Nanobody replacements against a Knr4/Smi1-like protein

A loop phenylalanine, paired with an isoleucine, makes a hydrophobic patch amid acidic residues on the target, a Knr4/Smi1-like domain-containing protein from Lachnospiraceae. Every structure and effect on binding here is computed rather than measured.

Target: MKEDIESKLSRFNKSTSEVLFHSEKYGDFDKYINEAISGEGFIGEDNYLLLWEKDEIEELNDAYETQEFLSDIILIGSDGGDMAYGINKNGDYIEVPFIGMDDSEVAVVAANFEELIMFVAKKD

Starting nanobody: DVQLQASGGGSVQAGGSLRLSCVASQNVFSKGVSGWYRQVPGSQRERVALIYKSTTAYAGSVEGRFTISRDNAKNSIYLQMNNLKPEDSAVYYCRANYRSSYWGQGTQVTVSS

Modelled complex:
Amino acid sequence: MKEDIESKLSRFNKSTSEVLFHSEKYGDFDKYINEAISGEGFIGEDNYLLLWEKDEIEELNDAYETQEFLSDIILIGSDGGDMAYGINKNGDYIEVPFIGMDDSEVAVVAANFEELIMFVAKKD
Amino acid sequence: DVQLQASGGGSVQAGGSLRLSCVASQNVFSKGVSGWYRQVPGSQRERVALIYKSTTAYAGSVEGRFTISRDNAKNSIYLQMNNLKPEDSAVYYCRANYRSSYWGQGTQVTVSS
Repeated sequence: MKEDIESKLSRFNKSTSEVLFHSEKYGDFDKYINEAISGEGFIGEDNYLLLWEKDEIEELNDAYETQEFLSDIILIGSDGGDMAYGINKNGDYIEVPFIGMDDSEVAVVAANFEELIMFVAKKD
Repeated sequence: DVQLQASGGGSVQAGGSLRLSCVASQNVFSKGVSGWYRQVPGSQRERVALIYKSTTAYAGSVEGRFTISRDNAKNSIYLQMNNLKPEDSAVYYCRANYRSSYWGQGTQVTVSS
């Protein structure tokens, strides 16, 4: 488990930013967002993961119109392509398409960062 | 006060290609989420392609055939449309979404069978 995770993260560059997230618009997501990792890179061999910087998150959710399409979710990144990653009001990680975004398309994929990394590593 | 000017539409036969361009009056494409939308009369406007930094996303119906790109030096985004089909016929609109939403005026694409 630990060796597997560190191997999968060998090409993932974690952010060193200390900027904190705060948003009145996104309710009580501050705690979840500030505990989440930001960074970018490949997970394992082929799967890209982009987790946005804290100071970009609110504006990107506005630009992707998250509140128009999704309930109680804030987006935090993507697979570098069609799929967005987010956090729900329970602090779980979710996956949803950017185009065709709708509550019915949301999948809960992880309860913590290590599980998210394992999920991303197994994607086709 | 940001103005977007779309161009590059036209008529082509099925299997052909077109390249759409959208020029902004200010540097808005480098800072937010931008993209191309299309609308057929009588239908709702749909998102076709989006770009943010190096991230691109496509509607399933165009994936593999269309490519969105950005040139920040020219304040422009593009949509390269290959292997066009009659169902791609629509008015195509560019959009920049940074602090506010800005739309181009549209450019007609018509694909004959």

Numbering is sequential along each chain, not an antibody scheme. The patch, target F98 and I99, meets binder R47, L50 and A57. Binder V33, Y52, N97 and Y98 lie along the target's helical stretch from E56 to Y64, while binder R47 and R95 form salt bridges with target E65. Each variant is made from and compared with the reference, the best design so far.

1. When you put T55->L + A57->K into the binder, predicted affinity falls sharply. In the reference, these CDR2 residues rest on target G80 and F98, respectively. The variant cannot be placed reliably; crowding by the longer side chains is plausible, but neither can be singled out.

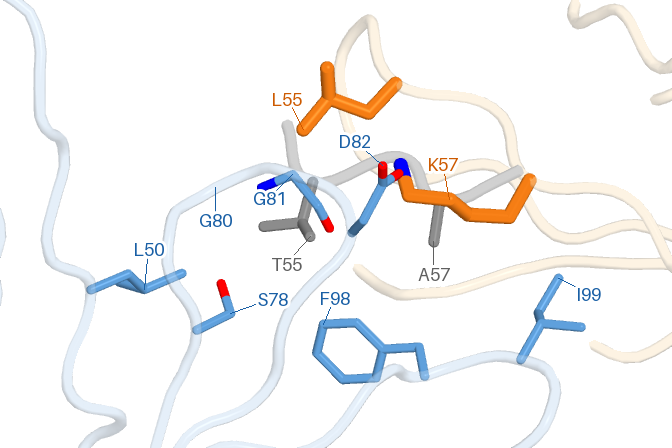
T55->L + A57->K near target G80 and F98, with old side chains gray, new ones orange and target residues blue. Each close-up shows one of several predicted models, with close polar atoms joined by dashes; the discussion ignores those that don't recur across predictions.

2. The A57->E variant is expected to lose much of its affinity. A methyl group against target F98 becomes a carboxylate, and no dependable binding mode emerges. An acid probably suits neither the aromatic ring nor nearby target D82.

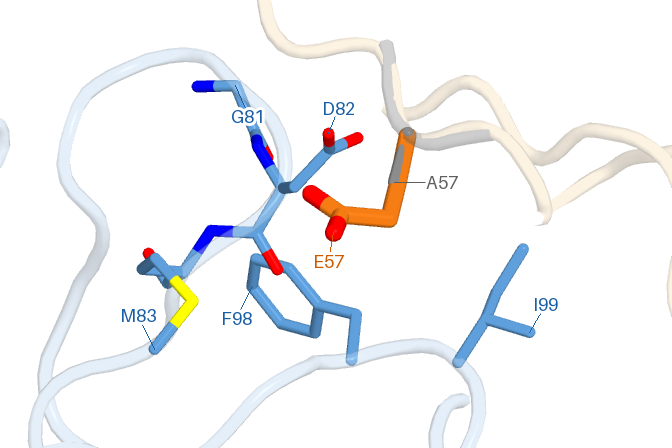
A57->E laid onto the reference pose, near target D82, F98 and I99.

3. Carrying A57->R, the modelled complex appears less stable than the reference. Arginine might in principle pair with target D82, but the binder's placement is uncertain. With both charges disfavored, the space alanine fills beside target F98 seems ill suited to long, charged side chains.

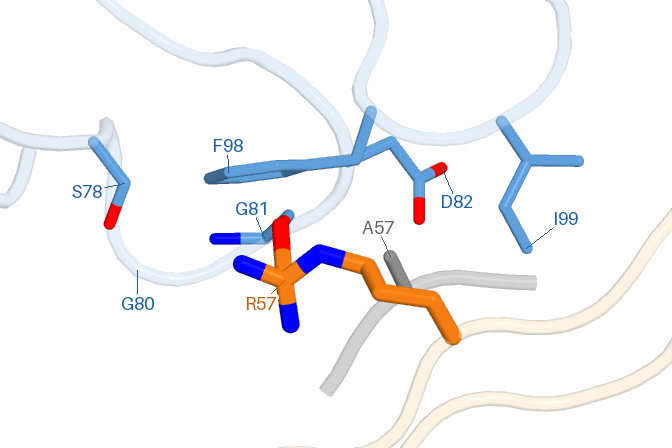
A57->R near target D82, F98 and I99.

4. What S54->H does to predicted binding is essentially nothing. Serine and histidine alike only graze target G80, so this CDR2 position probably lies at the rim of the interface. The reference keeps serine.

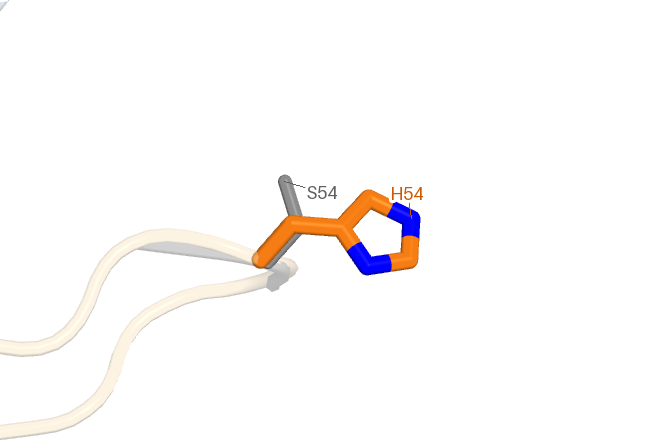
S54->H, with no target residue close enough to draw.

5. Binding is computed for V33->I + T55->S, and the pair hurts it badly. In the reference, V33 of CDR1 sits against target A63 and Y64, and T55 against target G80. Isoleucine may overfill its space, but without a trustworthy structure or separate replacements the cause stays open.

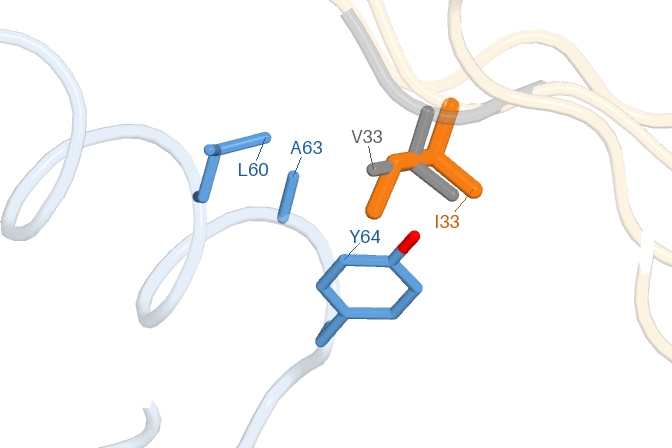
V33->I near target L60, A63 and Y64.

6. When you put L50->E into the binder, predicted affinity drops steeply. This CDR2 leucine touches both target Y64 and I99, whereas the variant finds no convincing orientation. Stripping water from a carboxylate between those side chains is likely to be costly.

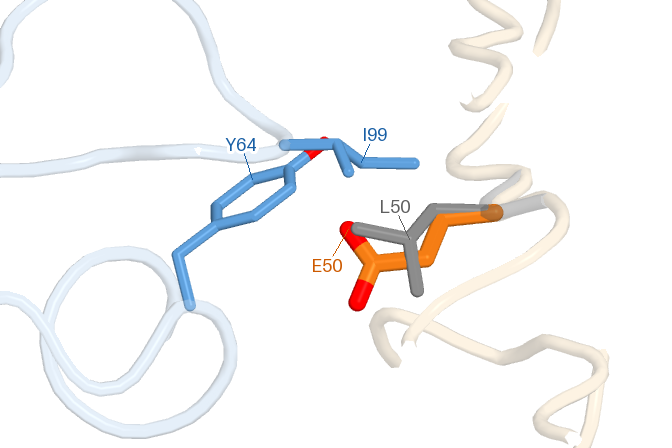
Binder L50->E laid onto the reference pose, near target Y64 and I99.

7. The A57->S variant is predicted to lose a great deal of affinity. Serine adds only a hydroxyl to the alanine lying on target F98, yet the binding geometry becomes uncertain. That suggests polarity is unwelcome here even in a small residue.

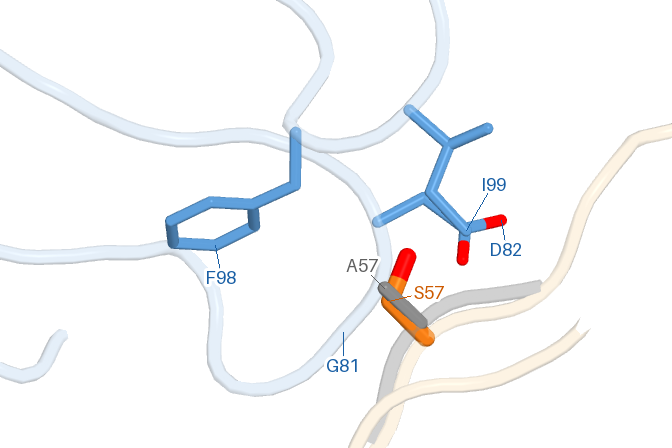
A57->S laid onto the reference pose, near target F98 and I99.

8. Carrying K53->R + T55->S, the modelled complex appears far more stable, and this variant becomes the reference. Binder residue 53 switches its salt bridge from target E56 to E40. S55 still rests on target G80, and binder T56 gains a backbone-to-backbone hydrogen bond with that glycine. Dropping threonine's methyl may let the main chains approach, though either replacement could drive the gain. Since serine is tolerated here, V33->I becomes the likelier culprit in variant 5.

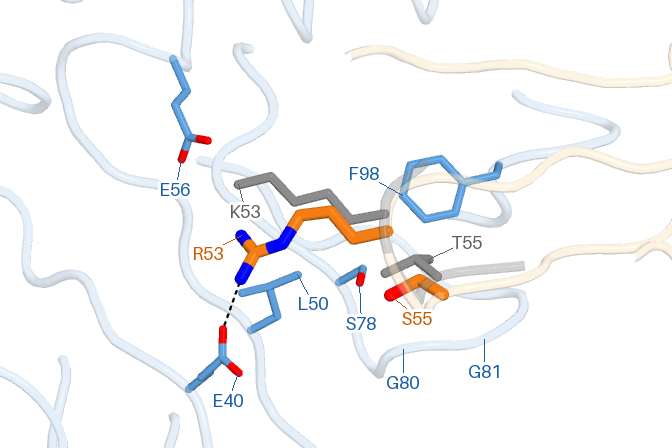
K53->R + T55->S near target E40, E56 and G80.

9. What Y52->W does to predicted binding is reduce it greatly. The binder's tyrosine hydrogen-bonds to target E56 and leans on target L60. Tryptophan contacts the target's L50, W52 and L60 but loses the hydrogen bond, and the binder shifts. Its R53 returns from target E40 to E56, and its T56 lets go of target G80. The extra hydrophobic contact apparently cannot repay those losses.

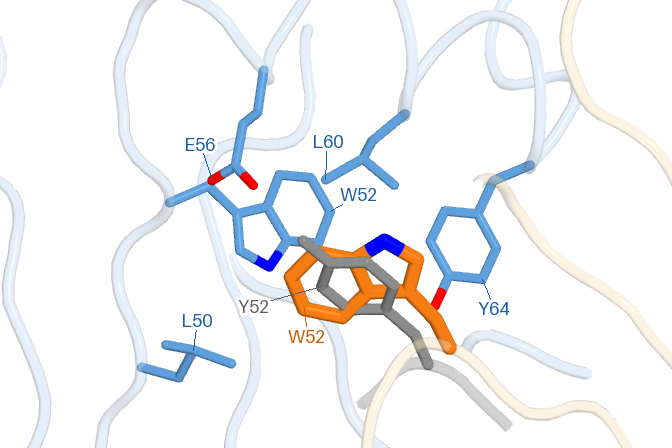
Binder Y52->W near the target's L50, W52, E56 and L60.

10. Binding is computed for Y58->M, which helps it, so methionine joins the reference. Both residues hydrogen-bond to target D82 through their backbone, but neighboring binder A57 now reaches target I99 as well as F98. A flexible side chain in place of the ring may let CDR2 settle closer to the patch.

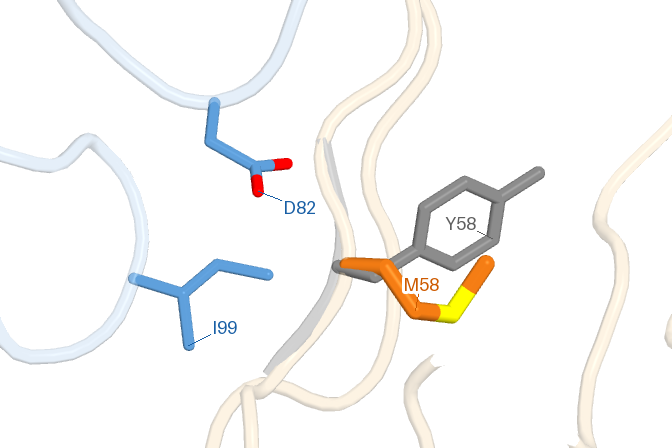
Y58->M near target D82 and I99.

11. When you put S55->G + T56->K into the binder, predicted affinity falls a long way. Both original residues engage target G80, by packing and by a main-chain hydrogen bond. Glycine might loosen this segment or lysine disturb it, but the model is too uncertain to say which.

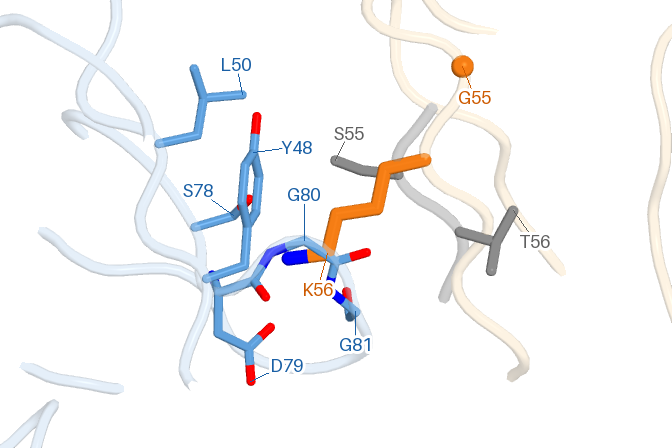
S55->G + T56->K laid onto the reference pose, near target S78, D79 and G80.

12. The Y98->L variant is expected to lose affinity. At this stage, either side chain at this CDR3 position only brushes target E59, but binder R99 loses its backbone hydrogen bond to that glutamate. The tyrosine may therefore act indirectly, by shaping the loop.

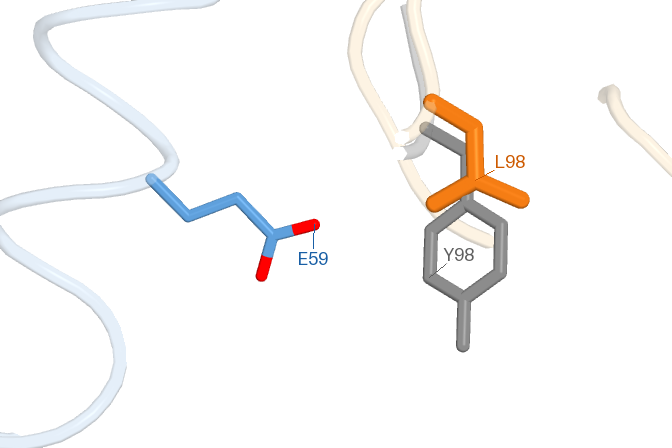
Y98->L near target E59.

13. Carrying Y52->G, the modelled complex appears far less stable than the reference. Glycine gives up the contacts with target E56 and L60 and makes no lasting ones of its own. The binder moves, and its framework R47 loses hydrogen bonds to the backbone of target Y64 and F98, along with its contact with target I99. Taken with the tryptophan result, this suggests tyrosine sets the binder's orientation.

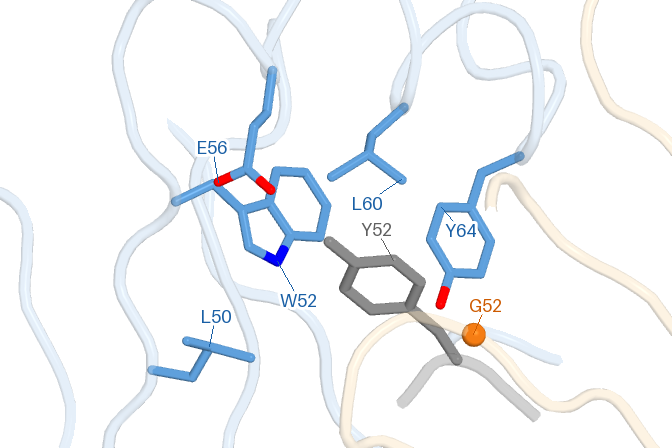
Binder Y52->G near target E56, L60 and Y64.

14. What S55->A + R99->Y does to predicted binding is reduce it. A55 stays on target G80, while Y99 keeps the backbone hydrogen bond to target E59 and adds packing there. However, binder N97 loses its hydrogen bond to the backbone of target A63. That may explain the decline, though it cannot be assigned to either replacement.

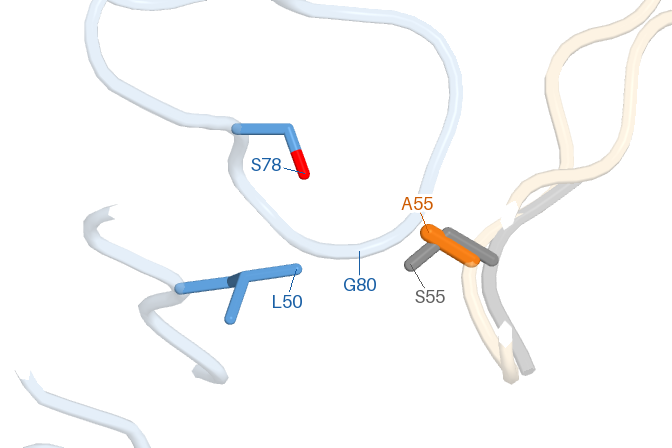
S55->A near target L50, S78 and G80.

15. Binding is computed for N97->V, which hurts it. Valine still touches target A63, but has no polar side-chain group to bond with its backbone as asparagine does. Nonpolar contact alone seems insufficient at this CDR3 position.

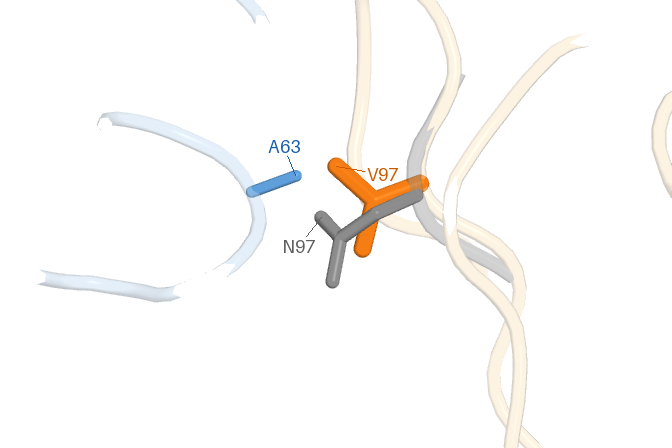
N97->V near target A63.

16. When you put V33->F + N97->L into the binder, predicted affinity plunges. Both original residues touch target A63, and V33 also touches target Y64. No reliable complex emerges; two bulkier groups may crowd the helix, and leucine cannot supply asparagine's hydrogen bond, but their shares are unknown.

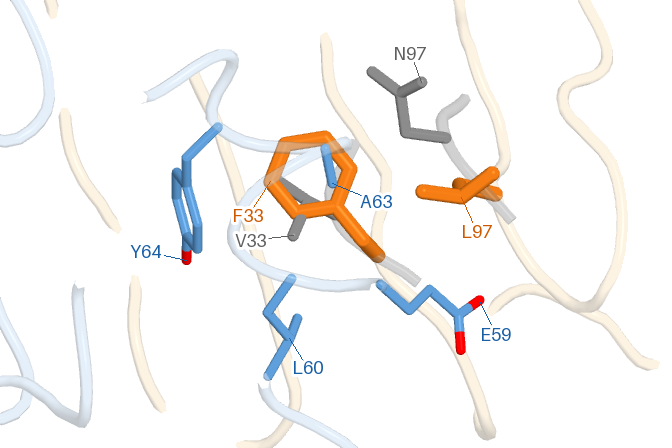
V33->F + N97->L near target L60, A63 and Y64.

17. The N97->H variant is predicted to gain affinity, and becomes the reference. Histidine also gives up the hydrogen bond to the backbone of target A63, but it lies against both target D62 and A63, and binder R95 now bonds to that backbone instead. Broader packing with the backbone still satisfied may be what separates it from valine.

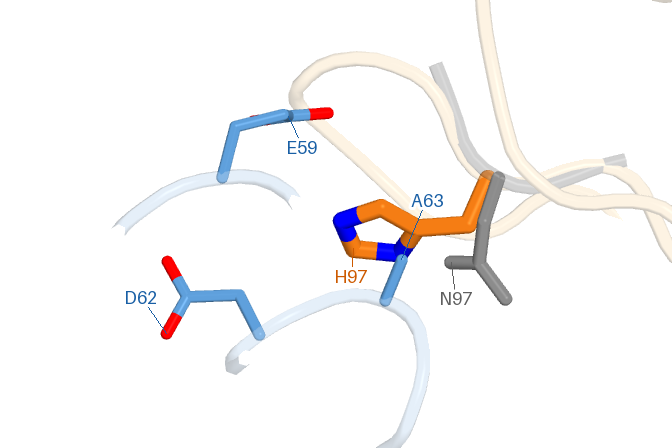
N97->H near target E59, D62 and A63.

18. Carrying A57->R, the modelled complex appears far less stable than the current reference. Alanine now touches both target F98 and I99, and with arginine the binder again has no well-defined placement. The intervening replacements seem to have made no room for a large, charged residue.

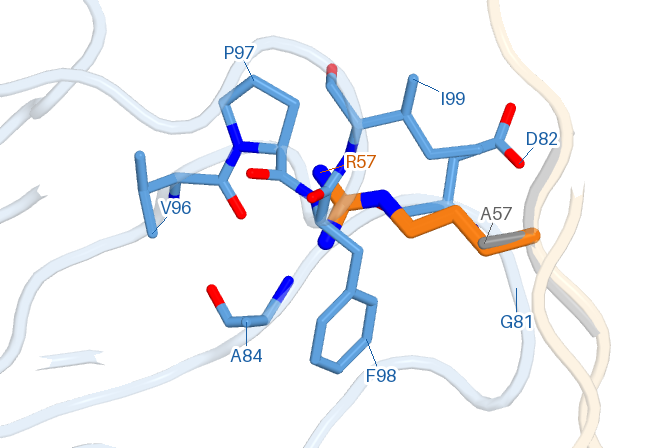
A57->R laid onto the reference pose, near target D82, F98 and I99.

The best design is variant 17, carrying K53->R + T55->S + Y58->M + N97->H. It is predicted to bind far better than the start, with a confidently modelled interface.

Final nanobody: DVQLQASGGGSVQAGGSLRLSCVASQNVFSKGVSGWYRQVPGSQRERVALIYRSSTAMAGSVEGRFTISRDNAKNSIYLQMNNLKPEDSAVYYCRAHYRSSYWGQGTQVTVSS

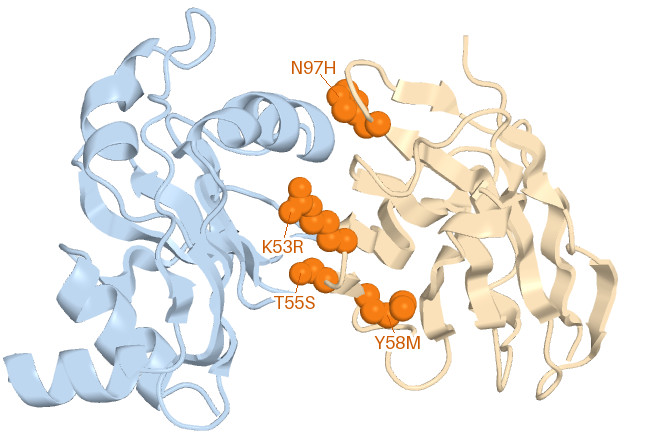
The whole final complex, with the target pale blue, the binder pale orange and side chains that differ from the start as orange spheres.

The predictions favor a binder whose CDR2 fits closely against the target's loops. That means alanine at 57 on target F98 and I99, a small residue such as serine at 55 on target G80, and backbone hydrogen bonds from T56 and M58 to target G80 and D82. Arginine at 53 is favored together with S55, although its salt bridge to target E40 does not persist in the final model.

Along the target's helix, they favor binder V33 and L50 against target Y64, tyrosine at 52 for target E56 and L60, and histidine at 97 for target D62 and A63. Binder R47 and R95 pair with target E65, while Y98 appears to support the backbone bond from R99 to target E59. They disfavor polarity or charge at binder position 57, an acid at 50, tryptophan or glycine at 52, valine at 97, leucine at 98 and, less certainly, extra bulk at 33.